The target is the MTTase N-terminal domain of the ribosomal protein uS12 methylthiotransferase RimO, from Desulfitobacterium hafniense.

Its sequence: KKVAVVTLGCPKNQVDSEIMTGHMMTKYQIVNEPEQADIIIINTCTFIESAKAESIDMILQMSQYKEEGQCQTLVATGCLAQRYGDELLAEIPELDGIMGTGNVAEILETLEEAEK

Our starting antibody Fv, numbered sequentially along each chain: VH: QVQLQQSGPRLVRPSQTLSLTCAISGDSVSNSDYSWSWIRQSPSRGLEWLGRTFYNGEWEDDYAVSVKSRITVNPDTSRNQFTLQLNSVTPEDTALYYCARASVDRKDELYAFEYWGQGTLVTVSS VL: QSALTQPASVSGSPGQSITISCTGTSSDVSRGNIVSWYQQHPDKAPKVLLYEVSKRASGVSSRFSGSKSGNTASLTISGLQAEDQADYHCSSFTVLIGYVFGGGTKLTVL

Predicted structure:
Amino acid sequence: KKVAVVTLGCPKNQVDSEIMTGHMMTKYQIVNEPEQADIIIINTCTFIESAKAESIDMILQMSQYKEEGQCQTLVATGCLAQRYGDELLAEIPELDGIMGTGNVAEILETLEEAEK
Amino acid sequence: QVQLQQSGPRLVRPSQTLSLTCAISGDSVSNSDYSWSWIRQSPSRGLEWLGRTFYNGEWEDDYAVSVKSRITVNPDTSRNQFTLQLNSVTPEDTALYYCARASVDRKDELYAFEYWGQGTLVTVSS
Amino acid sequence: QSALTQPASVSGSPGQSITISCTGTSSDVSRGNIVSWYQQHPDKAPKVLLYEVSKRASGVSSRFSGSKSGNTASLTISGLQAEDQADYHCSSFTVLIGYVFGGGTKLTVL
């Protein structure tokens, strides 16, 4: 399966995305373009003033690939997911999984749970 | 015991800035378990949430769409208080203003306003 | 602007049960929104009764119960008492919008 990571915000999030990618490369093919992915991960940010709105907009934008593309699994991670994970899952039915900021090494387990 | 004590002017002229202060005792404005909101009440619109600030490793703000262009909610950790600034007021901003605390983490009474200030009736008039 | 719709007033006699509705759009209530209910006596700040649709706040009588069906949340007060005469407000919270309050319902105990 093909995985795309959409990283929002700051250099810290970029580092976390690179770590997740390293773990996922053991089991998945990494692609740069979300429209080509079976799994889309949005690494969200609340660091800057408008980051919550931008993160929510990106999740909603990427969710369209579940209807109009090949996306089967949509996962949010990062600061917004850490703070509002349960609320996001309830409010956005297209979202299949949430991973907080605590341990990016858990991404493989998170994807396994989200795919079922 | 948590208490919220409001202060600020009760009469503001149109086009000016409405400023209110909420002083906190029994808790810290930087306590990451809670958010700090301003809510107003008028006969025509009932209760209306205006916005909040809270600490989550960094200060986060959320504002209601209806006032987003005119509002700022500021924490003051040194005085353990938070303030409302509402710019460019009109008579439609006349209301009873409350500050309130709500939980933001998965805790009892999640997202409910458990503690309220005493209320400040602000009149916007010439 | 989006608001939660409540009836303006309801009334009941002591001992009866009454229900106050709070209706929103699918993005406000039906999609797992967090709904809270507040009681407000004259010249007092609101006091939380219920949170997360049906959970009672500390010290709140079991006479107060809540439910949700579709886009409508409901507060039911059983065994109505004179001190229940007050205004009642519902609210919702979502990450996308923040908090929204209903217009309030005046309960009169006859």

Every structure and binding change here is computed, not measured.

## Step 1: VH 58

We begin with E to L at VH position 58, and predicted binding seems level with the start. Both side chains rest against target F47, so the charge appears dispensable. The start remains our working design.

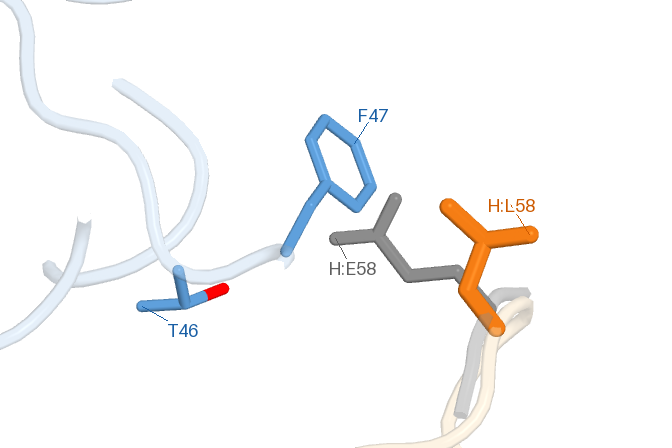
E (gray) to L (orange) at VH position 58, with target T46 and F47 in blue. These views use one predicted model apiece and draw its polar contacts as dashes; a bond that most other predictions lack is treated as absent in the text.

## Step 2: VH 105

With D to S at VH position 105, the model suggests far stronger binding. The aspartate forms a salt bridge with target R83, whereas serine only grazes target D86. But the antibody shifts: VH R52 leaves the like-charged target K52 and pairs with target E87, while VH N56 hydrogen-bonds to the target backbone at Q82 and R83. Giving up a salt bridge may allow a better overall fit. We keep this swap.

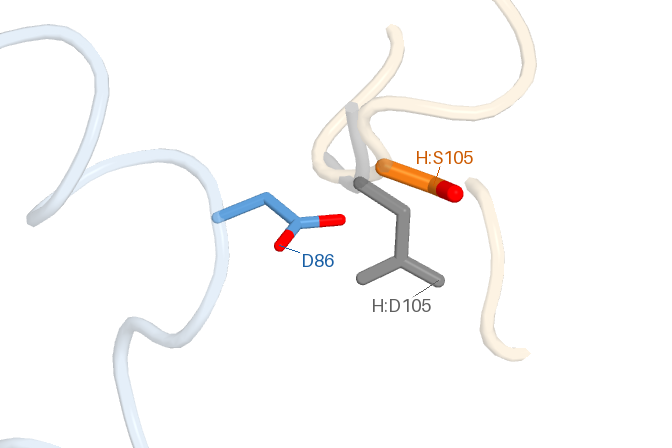
D to S at VH position 105, overlaid near target D86.

## Step 3: VH 106

R to P at VH position 106 is expected to bind far more weakly than the working design. Arginine lies against target D86 and hydrogen-bonds to it through its own backbone. The variant cannot be placed reliably, perhaps because proline restricts the loop and lacks a backbone NH. Arginine stays.

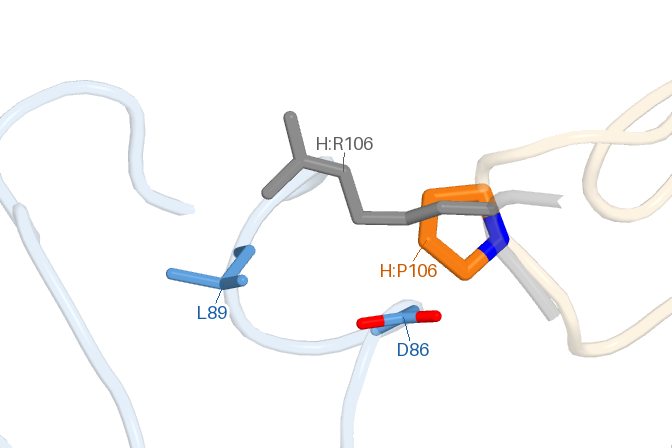
R to P at VH position 106, overlaid near target D86 and L89.

## Step 4: VL 34

I to F at VL position 34 sharply reduces predicted affinity. Isoleucine touches target A90; the larger ring meets target E87 in a shifted complex. The VH R52 salt bridge and VH N56 hydrogen bonds from step 2 disappear, suggesting that the bulk dislodges that arrangement. We retain isoleucine.

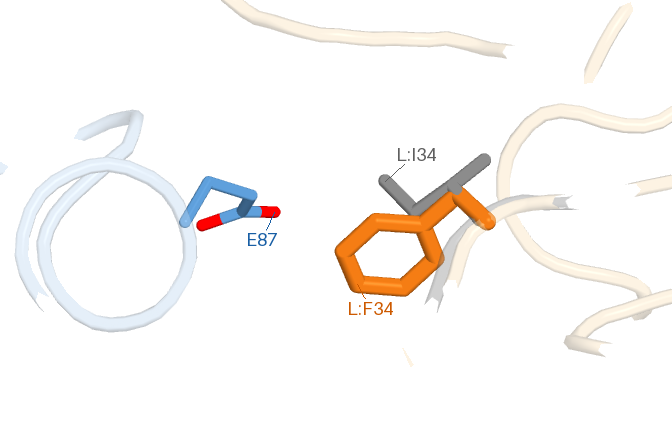
I to F at VL position 34, overlaid near target E87.

## Step 5: VH 52 and 60

We try R to N at VH position 52 with E to D at VH position 60; binding drops steeply, per the model. The original residues form salt bridges with target E87 and R83, respectively. Removing one charge and shortening the other could disrupt both, but we have no dependable structure and cannot separate the swaps. Neither stays.

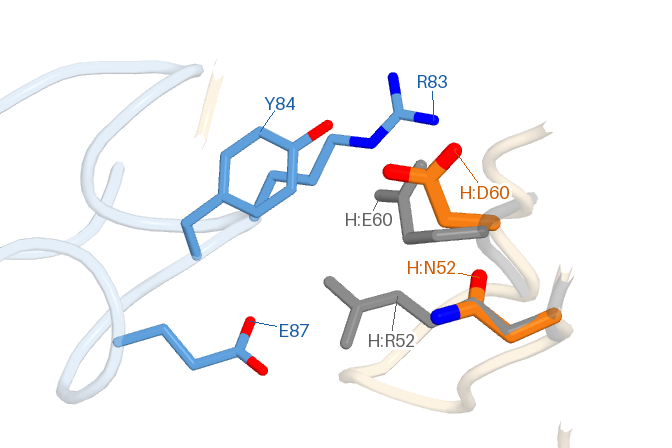
R to N at VH position 52 and E to D at VH position 60, overlaid near target R83, Y84 and E87.

## Step 6: VL 96

Following L to F at VL position 96, the antibody is predicted to bind much less tightly. Leucine fits against a target helix at K52 and A53. A rigid ring may be too large there, although the variant's placement is uncertain. We keep leucine.

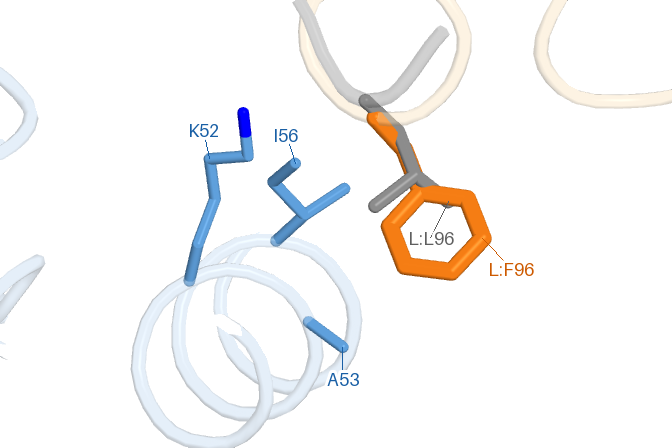
L to F at VL position 96, with target K52, A53 and I56.

## Step 7: VH 60

For E to Y at VH position 60, computed binding seems level with the working design. Tyrosine loses the salt bridge to target R83 but still lies against it. Aromatic rings pair well with arginine, which may compensate. Glutamate remains.

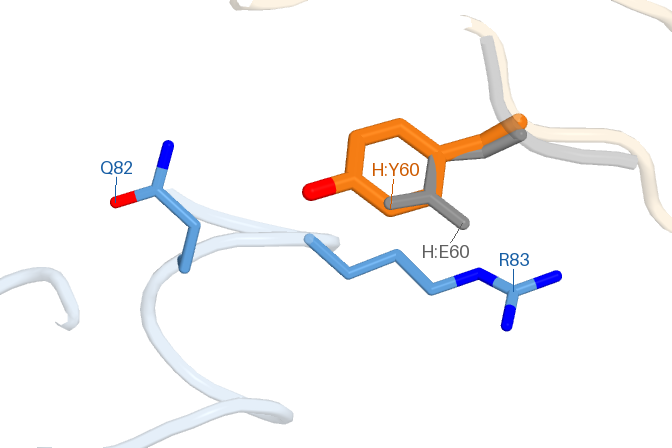
E to Y at VH position 60, with target Q82 and R83.

## Step 8: VH 54

In the model, F to W at VH position 54 appears to strengthen binding. Phenylalanine scarcely reaches target R83, while tryptophan presses against both R83 and its neighbor Y84. The broader ring probably covers surface that the smaller one leaves open. Tryptophan joins the working design.

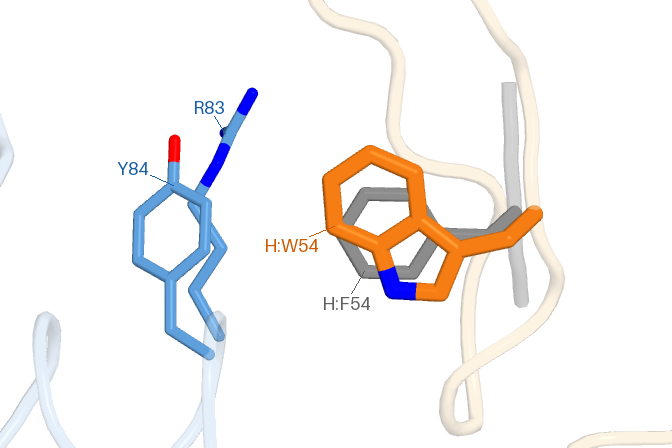
F to W at VH position 54, with target R83 and Y84.

## Step 9: VL 95

V to I at VL position 95 is expected to bind on par with the working design. Both residues nestle among target K52, I56, Y84, L88 and E91. A backbone hydrogen bond to E91 persists, while one to K52 goes. The extra carbon seems merely tolerated, so we continue with valine.

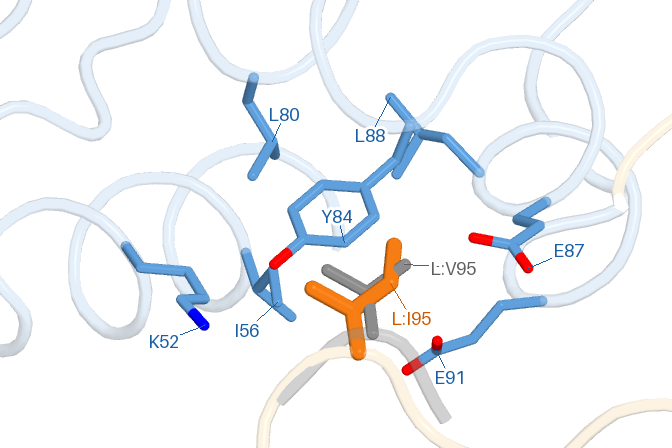
V to I at VL position 95, with target residues including K52, I56, Y84, L88 and E91.

## Step 10: VL 93

F to N at VL position 93 is an affinity-reducing swap in the model. The ring leans on target E87, which asparagine hardly reaches. Even a charged residue offers carbon atoms to pack against, and losing that packing may explain the decline. Phenylalanine stays.

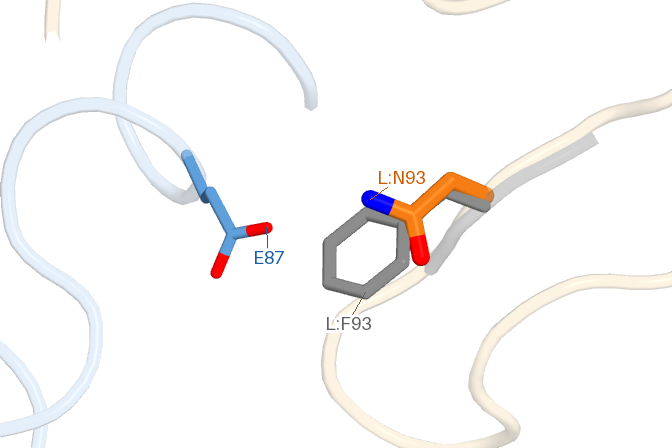
F to N at VL position 93, with target E87.

## Step 11: VH 52 and VL 93

We try R to N at VH position 52 with F to R at VL position 93; modelled binding falls sharply. VH 52 loses its salt bridge to target E87, and VL 93 leaves E87 to pair with target E91. As the antibody moves, VH W54 also loses target Y84. The new charge pairing apparently cannot cover the losses, though we cannot blame either swap alone. We take neither.

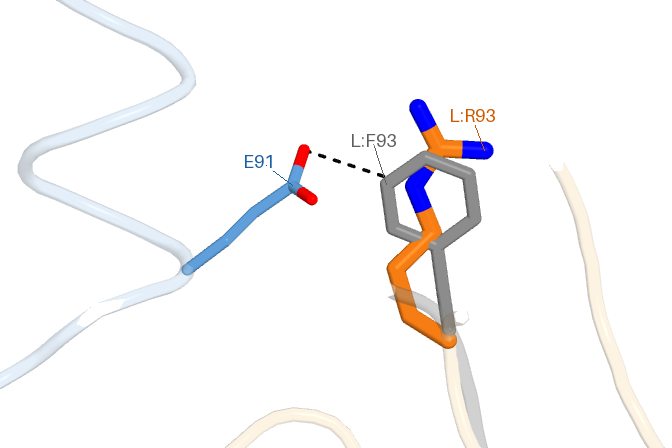
F to R at VL position 93, overlaid near target E91.

## Step 12: VL 32

Following G to K at VL position 32, predicted binding is weaker. Glycine just brushes target E91, and lysine finds no lasting partner. The contacts explain little here; perhaps the loop needs glycine's flexibility. We keep glycine.

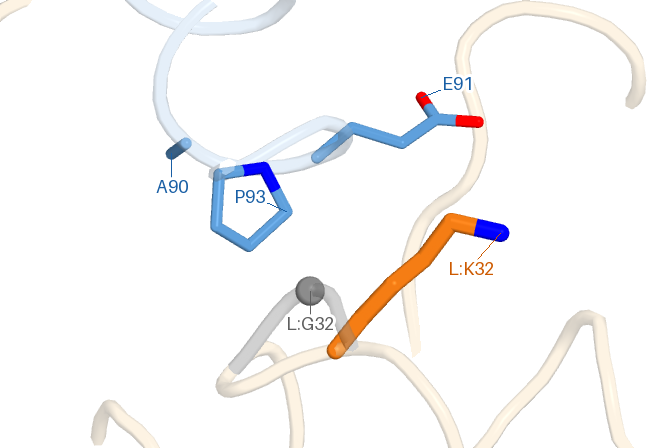
G to K at VL position 32, with target A90, E91 and P93.

## Step 13: VH 111 and VL 95

With Y to N at VH position 111 and V to I at VL position 95, computed binding seems stronger than for the working design. Tyrosine spreads across target D86, E87 and A90, whereas asparagine concentrates on E87 and hydrogen-bonds to it. Isoleucine preserves most of valine's contacts. Elsewhere, VH D62 gains a salt bridge to target K52, and VH R106 reaches target A90.

Since isoleucine alone is neutral in step 9, the gain probably depends on asparagine, by itself or in combination. We carry both forward.

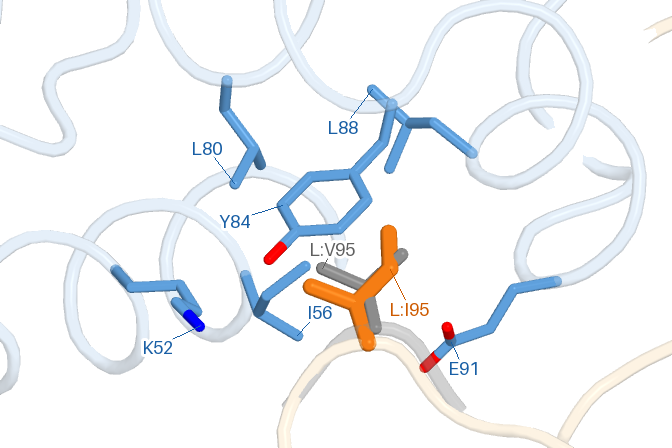
V to I at VL position 95, with target residues including K52, Y84, L88 and E91.

## Step 14: VL 33 and 95

With N to D at VL position 33 and I to G at VL position 95, the model suggests far weaker binding. Asparagine shares a backbone hydrogen bond with target A90, and isoleucine fills the patch around target Y84 and L88. No reliable complex emerges. Glycine would empty that patch and aspartate would bring negative charge near an acidic stretch, so either could contribute. Both are set aside.

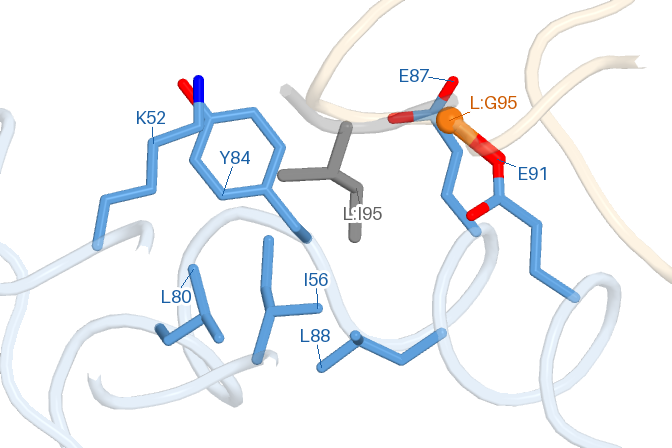
I to G at VL position 95, with target residues including Y84, L88 and E91.

## Step 15: VH 110 and VL 52

L to V at VH position 110 with E to R at VL position 52 is expected to leave binding about the same. Valine loses leucine's contacts with target D86 and E87, while either residue at VL 52 only skims target A90. A new salt bridge from VH R106 to target D86 may offset the losses. The working design stands.

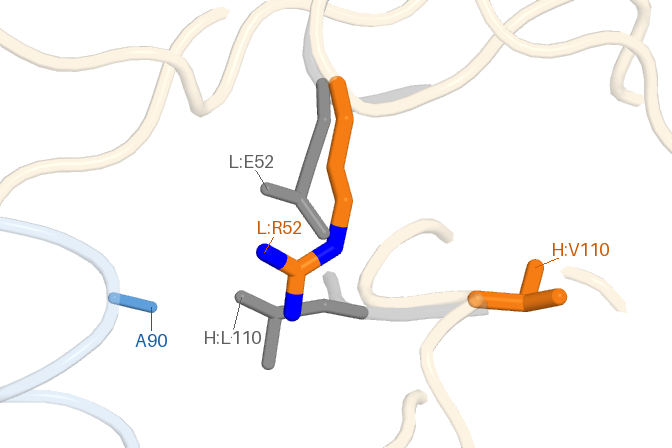
L to V at VH position 110 and E to R at VL position 52, overlaid near target A90.

## Step 16: VH 60

E to Y at VH position 60, now on the updated working design, is predicted to be affinity-neutral. Again tyrosine keeps contact with target R83 without the salt bridge, suggesting that charge is optional here. We leave glutamate in place.

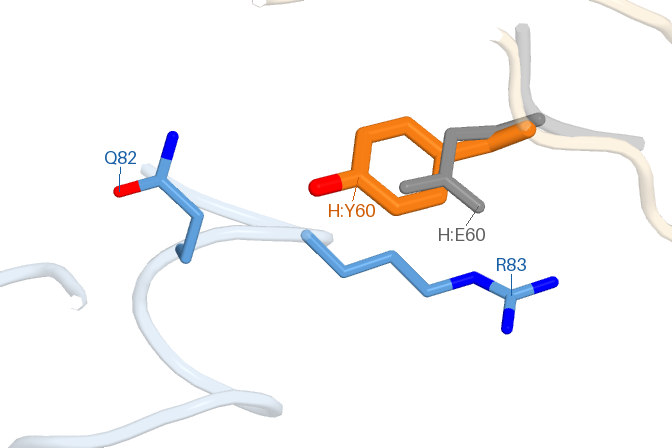
E to Y at VH position 60, with target Q82 and R83.

## Step 17: VH 106 and 111

We try R to D at VH position 106 with N to K at VH position 111; binding drops, per the model. Aspartate keeps the backbone hydrogen bond to target D86 but puts two negative charges together. Lysine, despite its complementary charge, loses asparagine's hold on target E87. Either could account for the drop, and we adopt neither.

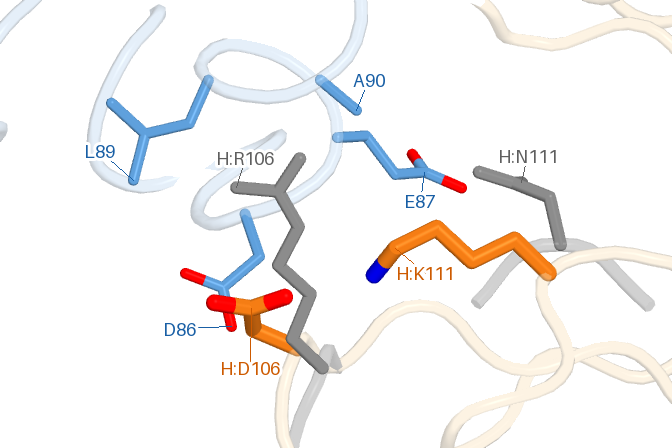
R to D at VH position 106 and N to K at VH position 111, with target D86, E87, L89 and A90.

## What the predictions favor

Our best design is the one from step 13, with far stronger predicted binding than the start. It carries VH W54, S105 and N111, plus VL I95.

Its sequence: VH: QVQLQQSGPRLVRPSQTLSLTCAISGDSVSNSDYSWSWIRQSPSRGLEWLGRTWYNGEWEDDYAVSVKSRITVNPDTSRNQFTLQLNSVTPEDTALYYCARASVSRKDELNAFEYWGQGTLVTVSS VL: QSALTQPASVSGSPGQSITISCTGTSSDVSRGNIVSWYQQHPDKAPKVLLYEVSKRASGVSSRFSGSKSGNTASLTISGLQAEDQADYHCSSFTILIGYVFGGGTKLTVL

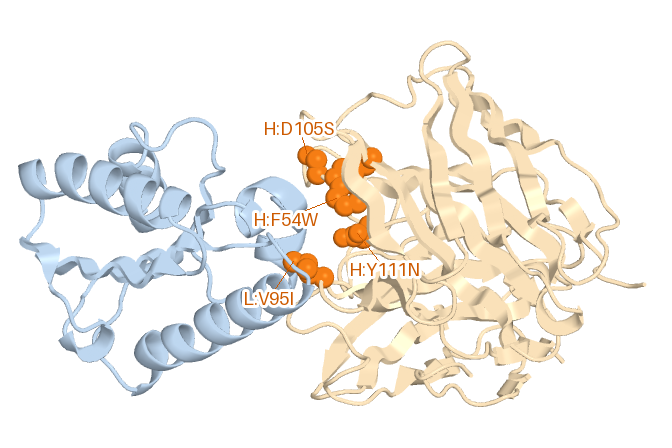
The final complex, with the target pale blue, the binder pale orange and side chains that differ from the start as orange spheres.

So what does this target want? The predictions favor covering its helical surface from Q82 to E91. Around target E87, they favor a positive VH R52, a small hydrogen-bonding VH N111 and an aromatic VL F93. Serine rather than aspartate at VH 105 appears to permit that arrangement. Beside target R83, they favor a broad tryptophan at VH 54 and accept glutamate or tyrosine at VH 60.

Branched hydrophobic side chains supply further packing: VL I34 by target A90, valine or isoleucine at VL 95 by target Y84 and L88, and VL L96 by target K52 and A53.

The predictions argue against phenylalanine at VL 34 or 96, proline at VH 106 and lysine at VL 32. Less directly, the paired swaps warn against removing the VH 52 charge, stripping the VL 95 side chain, or adding acids beside the target's acidic stretch.